Interviewer: The target is an acyl dehydratase from Pseudonocardia: MEHTLYADEVTAGMPVPVFALPLTPQRLVMEAASNRDFAPIHHDAEFARQTGAPTMYANTMLVQAMFDATLRQWMGLGGRLRMLDISMRSFSCAGEVLACEGRVEQVRTEGAESLADVELWATAGGRRSVTGRATVVLPRDRPGRPG

The starting minibinder is: VLRPFYGGPGDKYTIEYDENGNATLYYKSADDDDEEKITSDDDDDDAAEYFESLDLARDFLLN

The two are predicted to dock like this:
Amino acid sequence: MEHTLYADEVTAGMPVPVFALPLTPQRLVMEAASNRDFAPIHHDAEFARQTGAPTMYANTMLVQAMFDATLRQWMGLGGRLRMLDISMRSFSCAGEVLACEGRVEQVRTEGAESLADVELWATAGGRRSVTGRATVVLPRDRPGRPG
Amino acid sequence: VLRPFYGGPGDKYTIEYDENGNATLYYKSADDDDEEKITSDDDDDDAAEYFESLDLARDFLLN
């Protein structure tokens, strides 16, 4: 069954539901391998520490994909992502839970489109390891005909 | 090796999508004033690899 978030369901201050992912070593290795990233910083804790990280950590694709996935689960099939802006603050490391969530900053109109601007953040180990913002385009009209 | 794949603290990524779904990455390293631009519809293997990798990562997280 299709899920779609419509513009009239969104208001400033509305939360974006959390998407949380335990960063087990296995998950970090499997995700990096899925996009052919074999850099040792994502699968070798000692190597990663030698480069200055606390231990092995999530690759940049995992982090970017977390924000993308969070938004897509929230807005559903009828919406589209227009812009995603991400700032890396610290490493998201093995043994931590990466939790992405957000809040709607505003809803606005641009031509015929209804847009939502969203603040996003991901926490790992009690820190906001990644912060971001996004703009999504949300449909106005539900399928079917007015009465 | 693409610099946006090797990101770390202080780095910024902006992805813009047009109405046809084409994506453009603007990447800014903490160490560099210059902005790197990668567009999905360019004739550039690095661009295709970047966005394919992002799609694969998203699929992994959702499946």
């Amino acid at each position: 069954m299709e899920h779609t978030l419509y513009a009239d369901e969104v208001t400033a201050g509305m939360p974006v539901p959390v998407f949380a992912l335990p960063l087990t070593p296995q998950r970090l290795v499997m995700e990096a391998a899925s996009n052919r990233d074999f850099a040792p910083i994502h699968h070798d804790a000692e190597f990663a520490r030698q480069t200055g990280a606390p231990t092995m950590y999530a690759n940049t694709m995992l982090v970017q994909a977390m924000f993308d996935a969070t938004l897509r689960q929230w807005m559903g099939l009828g919406g589209r992502l227009r812009m995603l802006d991400i700032s890396m603050r610290s490493f998201s490391c093995a043994g931590e839970v990466l939790a992405c969530e957000g809040r709607v900053e505003q809803v606005r109109t641009e031509g015929a489109e209804s847009l939502a601007d969203v603040e996003l953040w991901a926490t790992a180990g009690g820190r906001r390891s990644v912060t971001g913002r996004a703009t999504v385009v949300l449909p106005r009209d539900r399928p079917g005909r007015p009465g | 090796v693409l610099r946006p794949f090797y990101g770390g603290p202080g780095d910024k990524y902006t992805i813009e999508y047009d109405e046809n779904g084409n994506a453009t990455l603007y990447y800014k390293s903490a160490d560099d004033d210059d902005e790197e631009k990668i567009t999905s519809d360019d004739d550039d293997d690095d661009a295709a690899e970047y966005f394919e990798s992002l799609d694969l990562a998203r699929d992994f997280l959702l499946n």

Designer: Every structure and binding outcome here is a computed prediction, not a measurement.

Interviewer: What is expected of E16Y/E19Y/L56I? In the binder, Glu16 grazes target Arg82 and Met83, Glu19 target Arg80, and Leu56 target Ser34.

Designer: Probably unchanged binding. Tyr16 rests on target Met83 and Ile56 on target Ser34 and Asn35, but these peripheral contacts apparently add little.

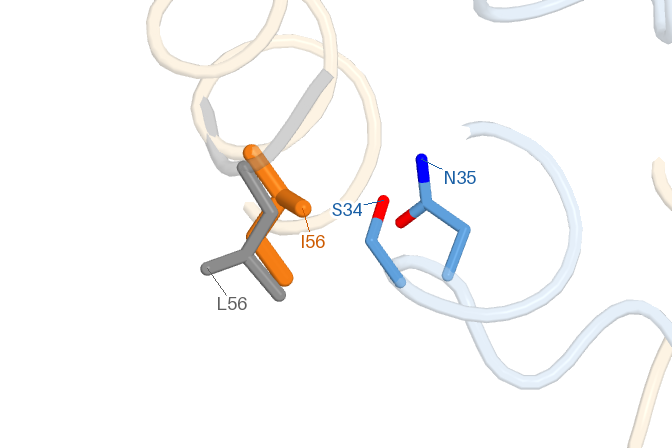
L56I beside target Ser34 and Asn35, with the old side chain gray, the new orange and target residues blue. Throughout, dashed lines are the polar contacts of just the one model drawn; the text counts only contacts that most of the models share.

Interviewer: Would Y17N/L54M leave binding unaffected? Binder Tyr17 lies against target Leu81 and Arg82, and Leu54 against target Met61, Gln64 and Ala65.

Designer: Yes, essentially, in the prediction. Met54 loses target Ala65, but Asn17 keeps the backbone hydrogen bond to target Arg82, which may matter more than the ring.

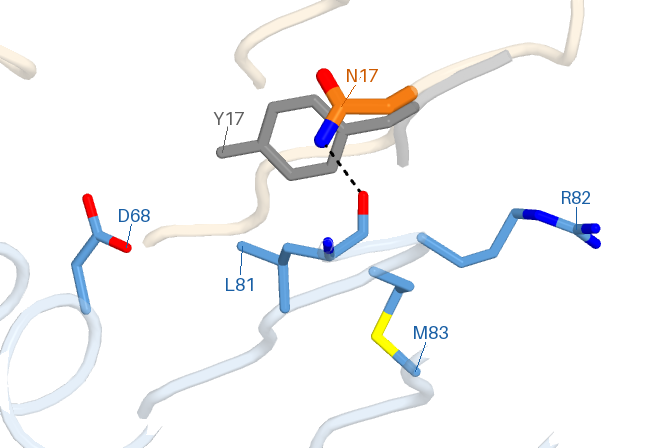
Y17N near target Leu81 and Arg82.

Interviewer: Would binding suffer with T14R/I15Q/L54F? Binder Thr14 hydrogen-bonds to target Asp85, Ile15 pairs backbones with target Leu84, and Leu54 meets the target helix.

Designer: Yes, predicted binding suffers. Gln15 hydrogen-bonds to target Gln64 while binder Tyr50 stops doing so, and Arg14 loses the Asp85 bond. Phe54 keeps leucine's partners. Disturbed hydrogen bonding may be responsible, though no substitution is isolated.

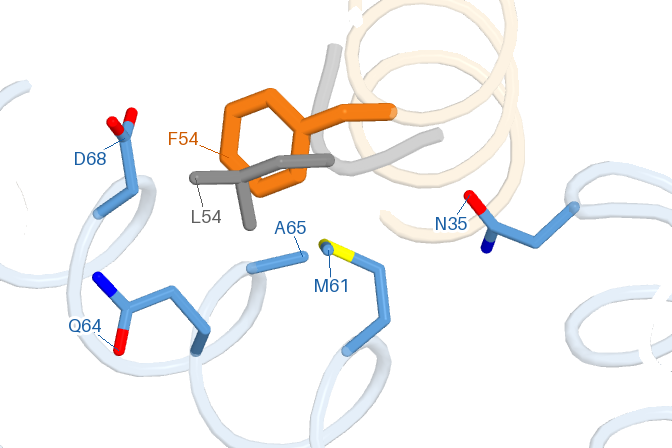
L54F near target Met61, Gln64 and Ala65.

Interviewer: What should Y13H/R58N do? Binder Tyr13 touches target Thr60, Gln64 and Met88, while Arg58 forms a salt bridge with target Asp68.

Designer: Probably diminish binding. His13 loses tyrosine's hydrogen bond to Thr60, and Asn58 offers Asp68 only a neutral hydrogen bond. Either shorter side chain could be the cause.

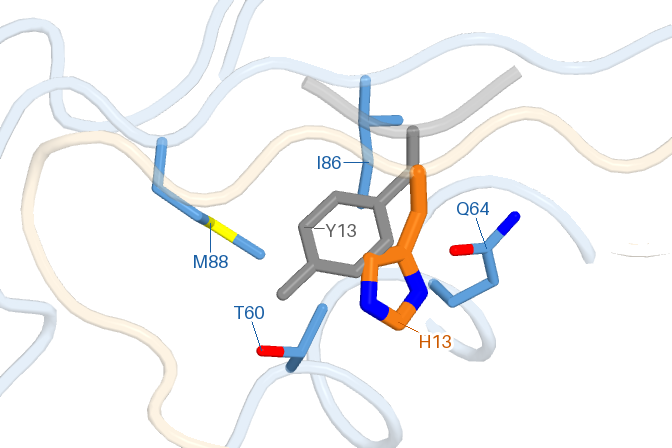
Y13H near target Thr60, Gln64 and Met88.

Interviewer: Is binding unaffected by K12A/Y13M/E19R? Binder Lys12 leans on target Ser87, Tyr13 bonds to target Thr60, and Glu19 brushes target Arg80.

Designer: Essentially, as modelled. Ala12 and Arg19 make little contact. Met13 fits against target Thr60, Gln64 and Ile86, suggesting that hydrophobic packing can stand in for tyrosine's hydrogen bond.

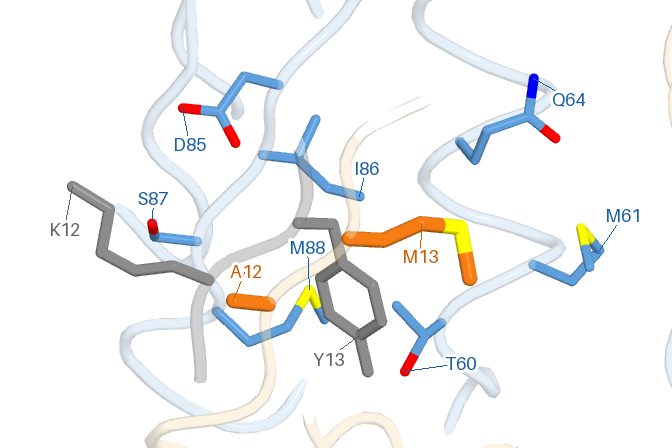
Y13M and K12A near target Thr60, Ile86 and Ser87.

Interviewer: Would K12D/L61W hurt? Binder Lys12 meets target Ser87, and Leu61 sits on target Ala65 and Met66.

Designer: No, binding is expected to hold steady. Asp12 hydrogen-bonds to Ser87, and Trp61 reaches target Met30, Glu31 and Ser34. Binder Phe60 loses Met30, so gains and losses may cancel.

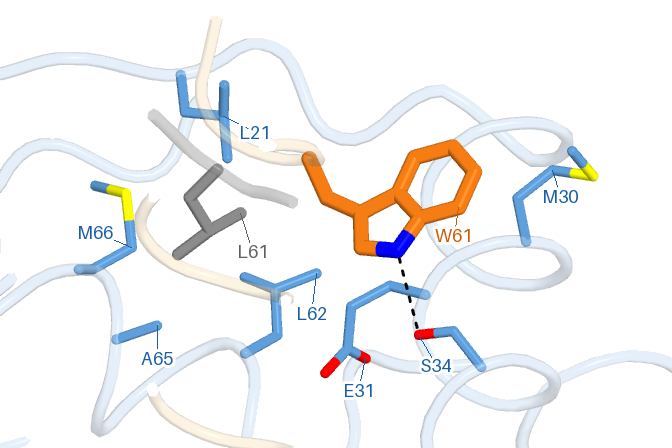
L61W near target Met30, Glu31 and Ser34.

Interviewer: What is the outlook for K12R/I15V/R58Q? The original residues contact target Ser87, Leu84 and Asp68, respectively.

Designer: Probably unchanged binding. Arg12 gains a salt bridge to target Asp85, Val15 keeps the backbone pairing, and Gln58 hydrogen-bonds to Asp68. Glutamine, longer than asparagine, may replace arginine better, or the new bridge may compensate.

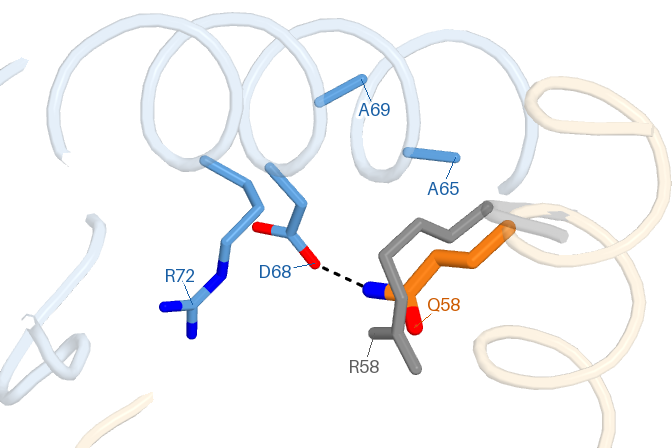
R58Q near target Ala65 and Asp68.

Interviewer: Would G8D/S53Y leave binding as it is? Binder Gly8 skims target Met88, and Ser53 touches target Asn35 and Met61.

Designer: Yes, the prediction is about level, so the starting design remains the baseline. Asp8 hydrogen-bonds to target Tyr57 and Tyr53 adds target Arg36, perhaps offset by packing lost elsewhere.

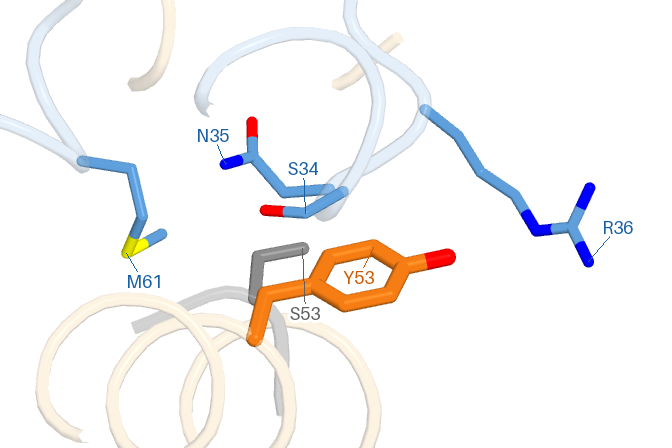
S53Y near target Asn35, Arg36 and Met61.

Interviewer: Would binding suffer with G8L/F60K? Binder Gly8 sits in a loop by target Met88, and helical Phe60 covers target Met30 and Glu31.

Designer: No, predicted binding improves, and this becomes the baseline. Neither new side chain makes much contact. Elsewhere, binder Glu49 gains a salt bridge to target Arg36 and binder Leu61 reaches target Leu21, so the benefit may be indirect.

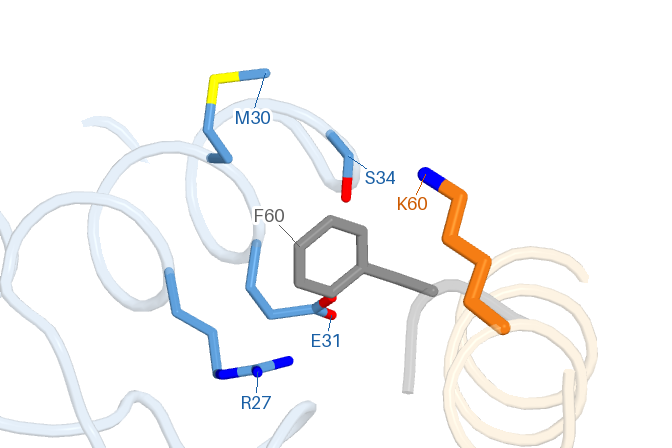
F60K near target Met30, Glu31 and Ser34.

Interviewer: What is expected from I15L/T39S/D55S? Binder Ile15 pairs backbones with target Leu84, while Thr39 and Asp55 have no lasting contact.

Designer: Probably improved binding, and all three join the baseline. Leu15 keeps the pairing and nestles against target Gln64 and Leu84. Branching farther from the backbone may fit better, though the serines, still without contacts, could contribute.

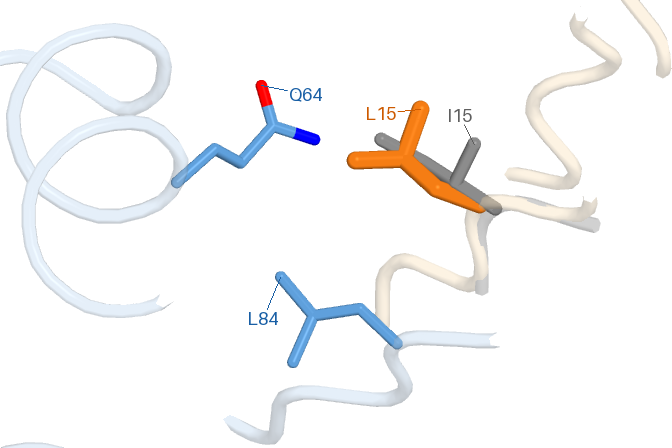
I15L near target Gln64 and Leu84.

Interviewer: Would Y6D/R58L leave binding unaffected? Binder Tyr6 touches target Ile41 and Tyr57, and Arg58 pairs with target Asp68.

Designer: No, predicted binding drops sharply. Asp6 loses a backbone hydrogen bond to Tyr57. Leu58 lies against target Asp68, Ala69 and Arg72, probably covering the carboxylate without offering it a polar partner.

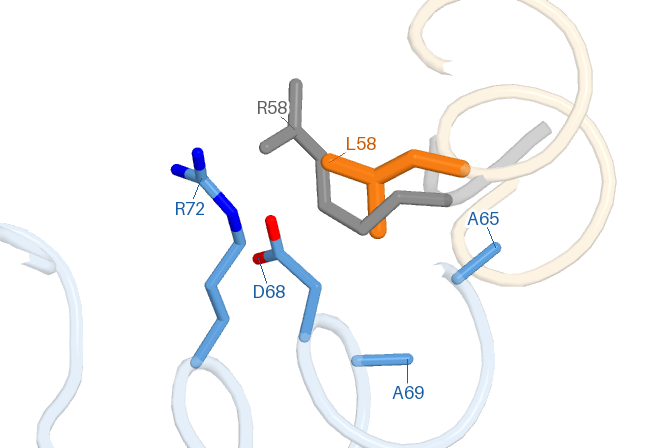
R58L near target Asp68, Ala69 and Arg72.

Interviewer: Would Y6D/L56R weaken binding? Binder Tyr6 rests on target Ile41, and Leu56 has no consistent partner.

Designer: No, it holds steady in the prediction. Asp6 keeps the backbone bond to target Tyr57, and Arg56 finds no partner. The ring at position 6 seems dispensable.

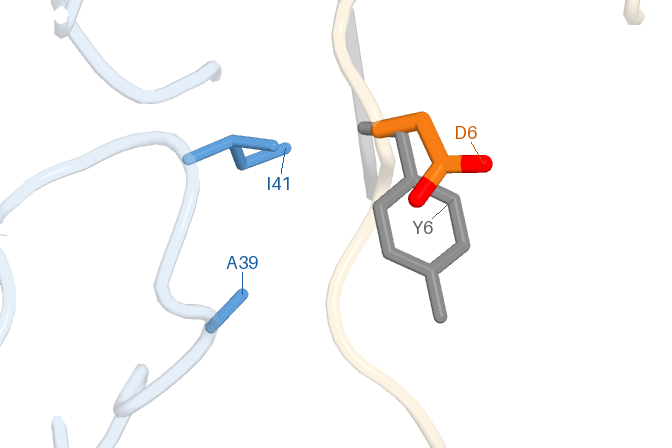
Y6D near target Ala39 and Ile41.

Interviewer: What about Y6D/L56R/R58L, which also replaces the arginine facing target Asp68?

Designer: Probably diminished binding. Arg56 bonds to target Ser34's backbone, near the like charge of target Arg36, and Leu58 cannot bridge to Asp68. Only R58L separates this from the previous trial, which implicates that substitution.

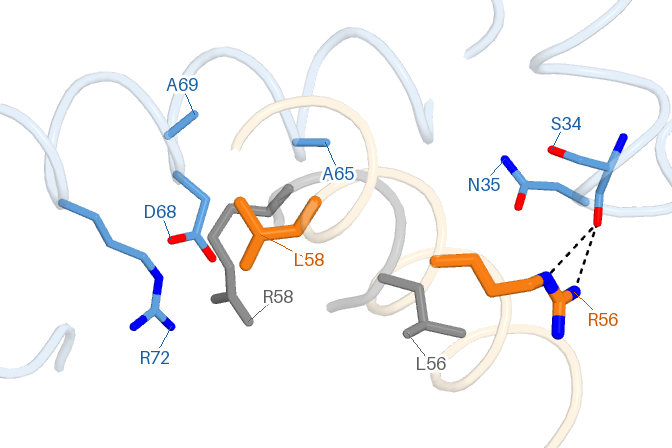
R58L and L56R near target Ser34 and Asp68.

Interviewer: Is binding unaffected by Y6D/R58L/K60E? Binder Tyr6 and Arg58 meet target Ile41 and Asp68, respectively, while Lys60 has no stable contact.

Designer: No, a large drop is predicted. Glu60 finds no partner, and the Asp68 bridge is gone again. Added negative charge might deepen the loss, but the contacts don't show how.

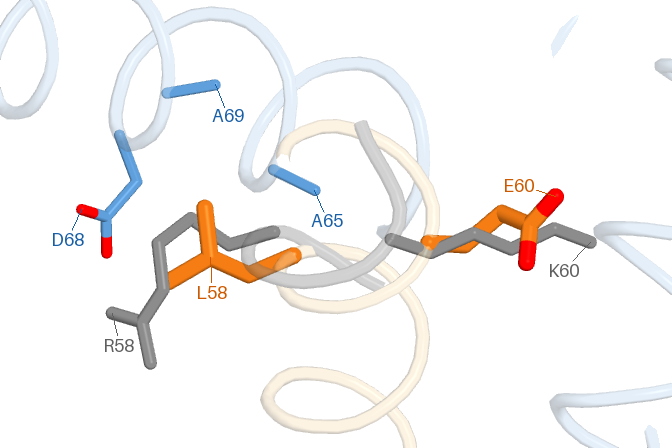
R58L and K60E with target Ala65, Asp68 and Ala69.

Interviewer: Would binding suffer with G10K/L54M/R58F? Binder Gly10 pairs backbones with target Met88, while Leu54 and Arg58 line the target helix from Met61 to Ala69.

Designer: Yes, predicted binding suffers greatly. The binder's placement is too uncertain to read contacts. Losing glycine's flexibility or arginine's charge could be responsible.

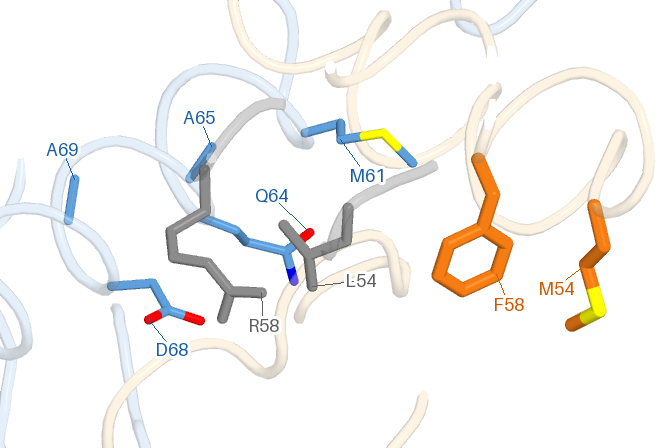
R58F and L54M, laid onto the baseline's pose, near target Met61 and Asp68.

Interviewer: What is expected of I38Y/R58L? Binder Ile38 has no regular target contact, and Arg58 bridges to target Asp68.

Designer: Probably diminished binding. Tyr38 engages nothing steadily, and Leu58 again sits against Asp68. With binder Tyr6 retained, the missing polar partner remains the likeliest explanation.

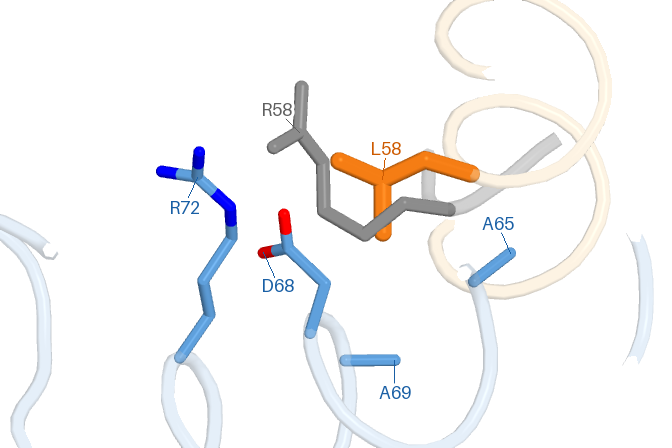
R58L beside target Asp68, Ala69 and Arg72.

Interviewer: Which design is best overall?

Designer: The one carrying G8L/I15L/T39S/D55S/F60K, predicted to bind far better than the start, with a confidently modelled interface: VLRPFYGLPGDKYTLEYDENGNATLYYKSADDDDEEKISSDDDDDDAAEYFESLSLARDKLLN

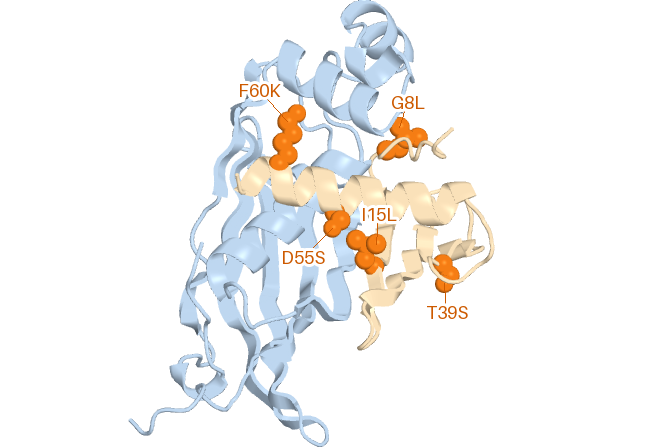
The final complex, with the target pale blue, the binder pale orange and substituted side chains as orange spheres.

Interviewer: What does this target want from a binder?

Designer: The predictions favor a strand, binder residues 10 to 17, whose backbone pairs with target Arg82, Leu84, Ile86 and Met88. Along it, they favor leucine at 15 and accept tyrosine or methionine at 13, while 12 is permissive.

On the binder helix, Tyr50, Leu54, Leu61 and Leu62 supply hydrophobic packing along the target helix from Met61 to Gln73, and Glu49 pairs with target Arg36. Binder position 58 appears to need a long polar side chain for target Asp68, with arginine the best supported. Leu8 and Lys60 are favored as a pair.

The clearest thing to avoid is a hydrophobic residue at 58. Combinations containing His13 or Gln15 also lower predicted binding, and extra aromatic bulk around the rim brings no predicted gain.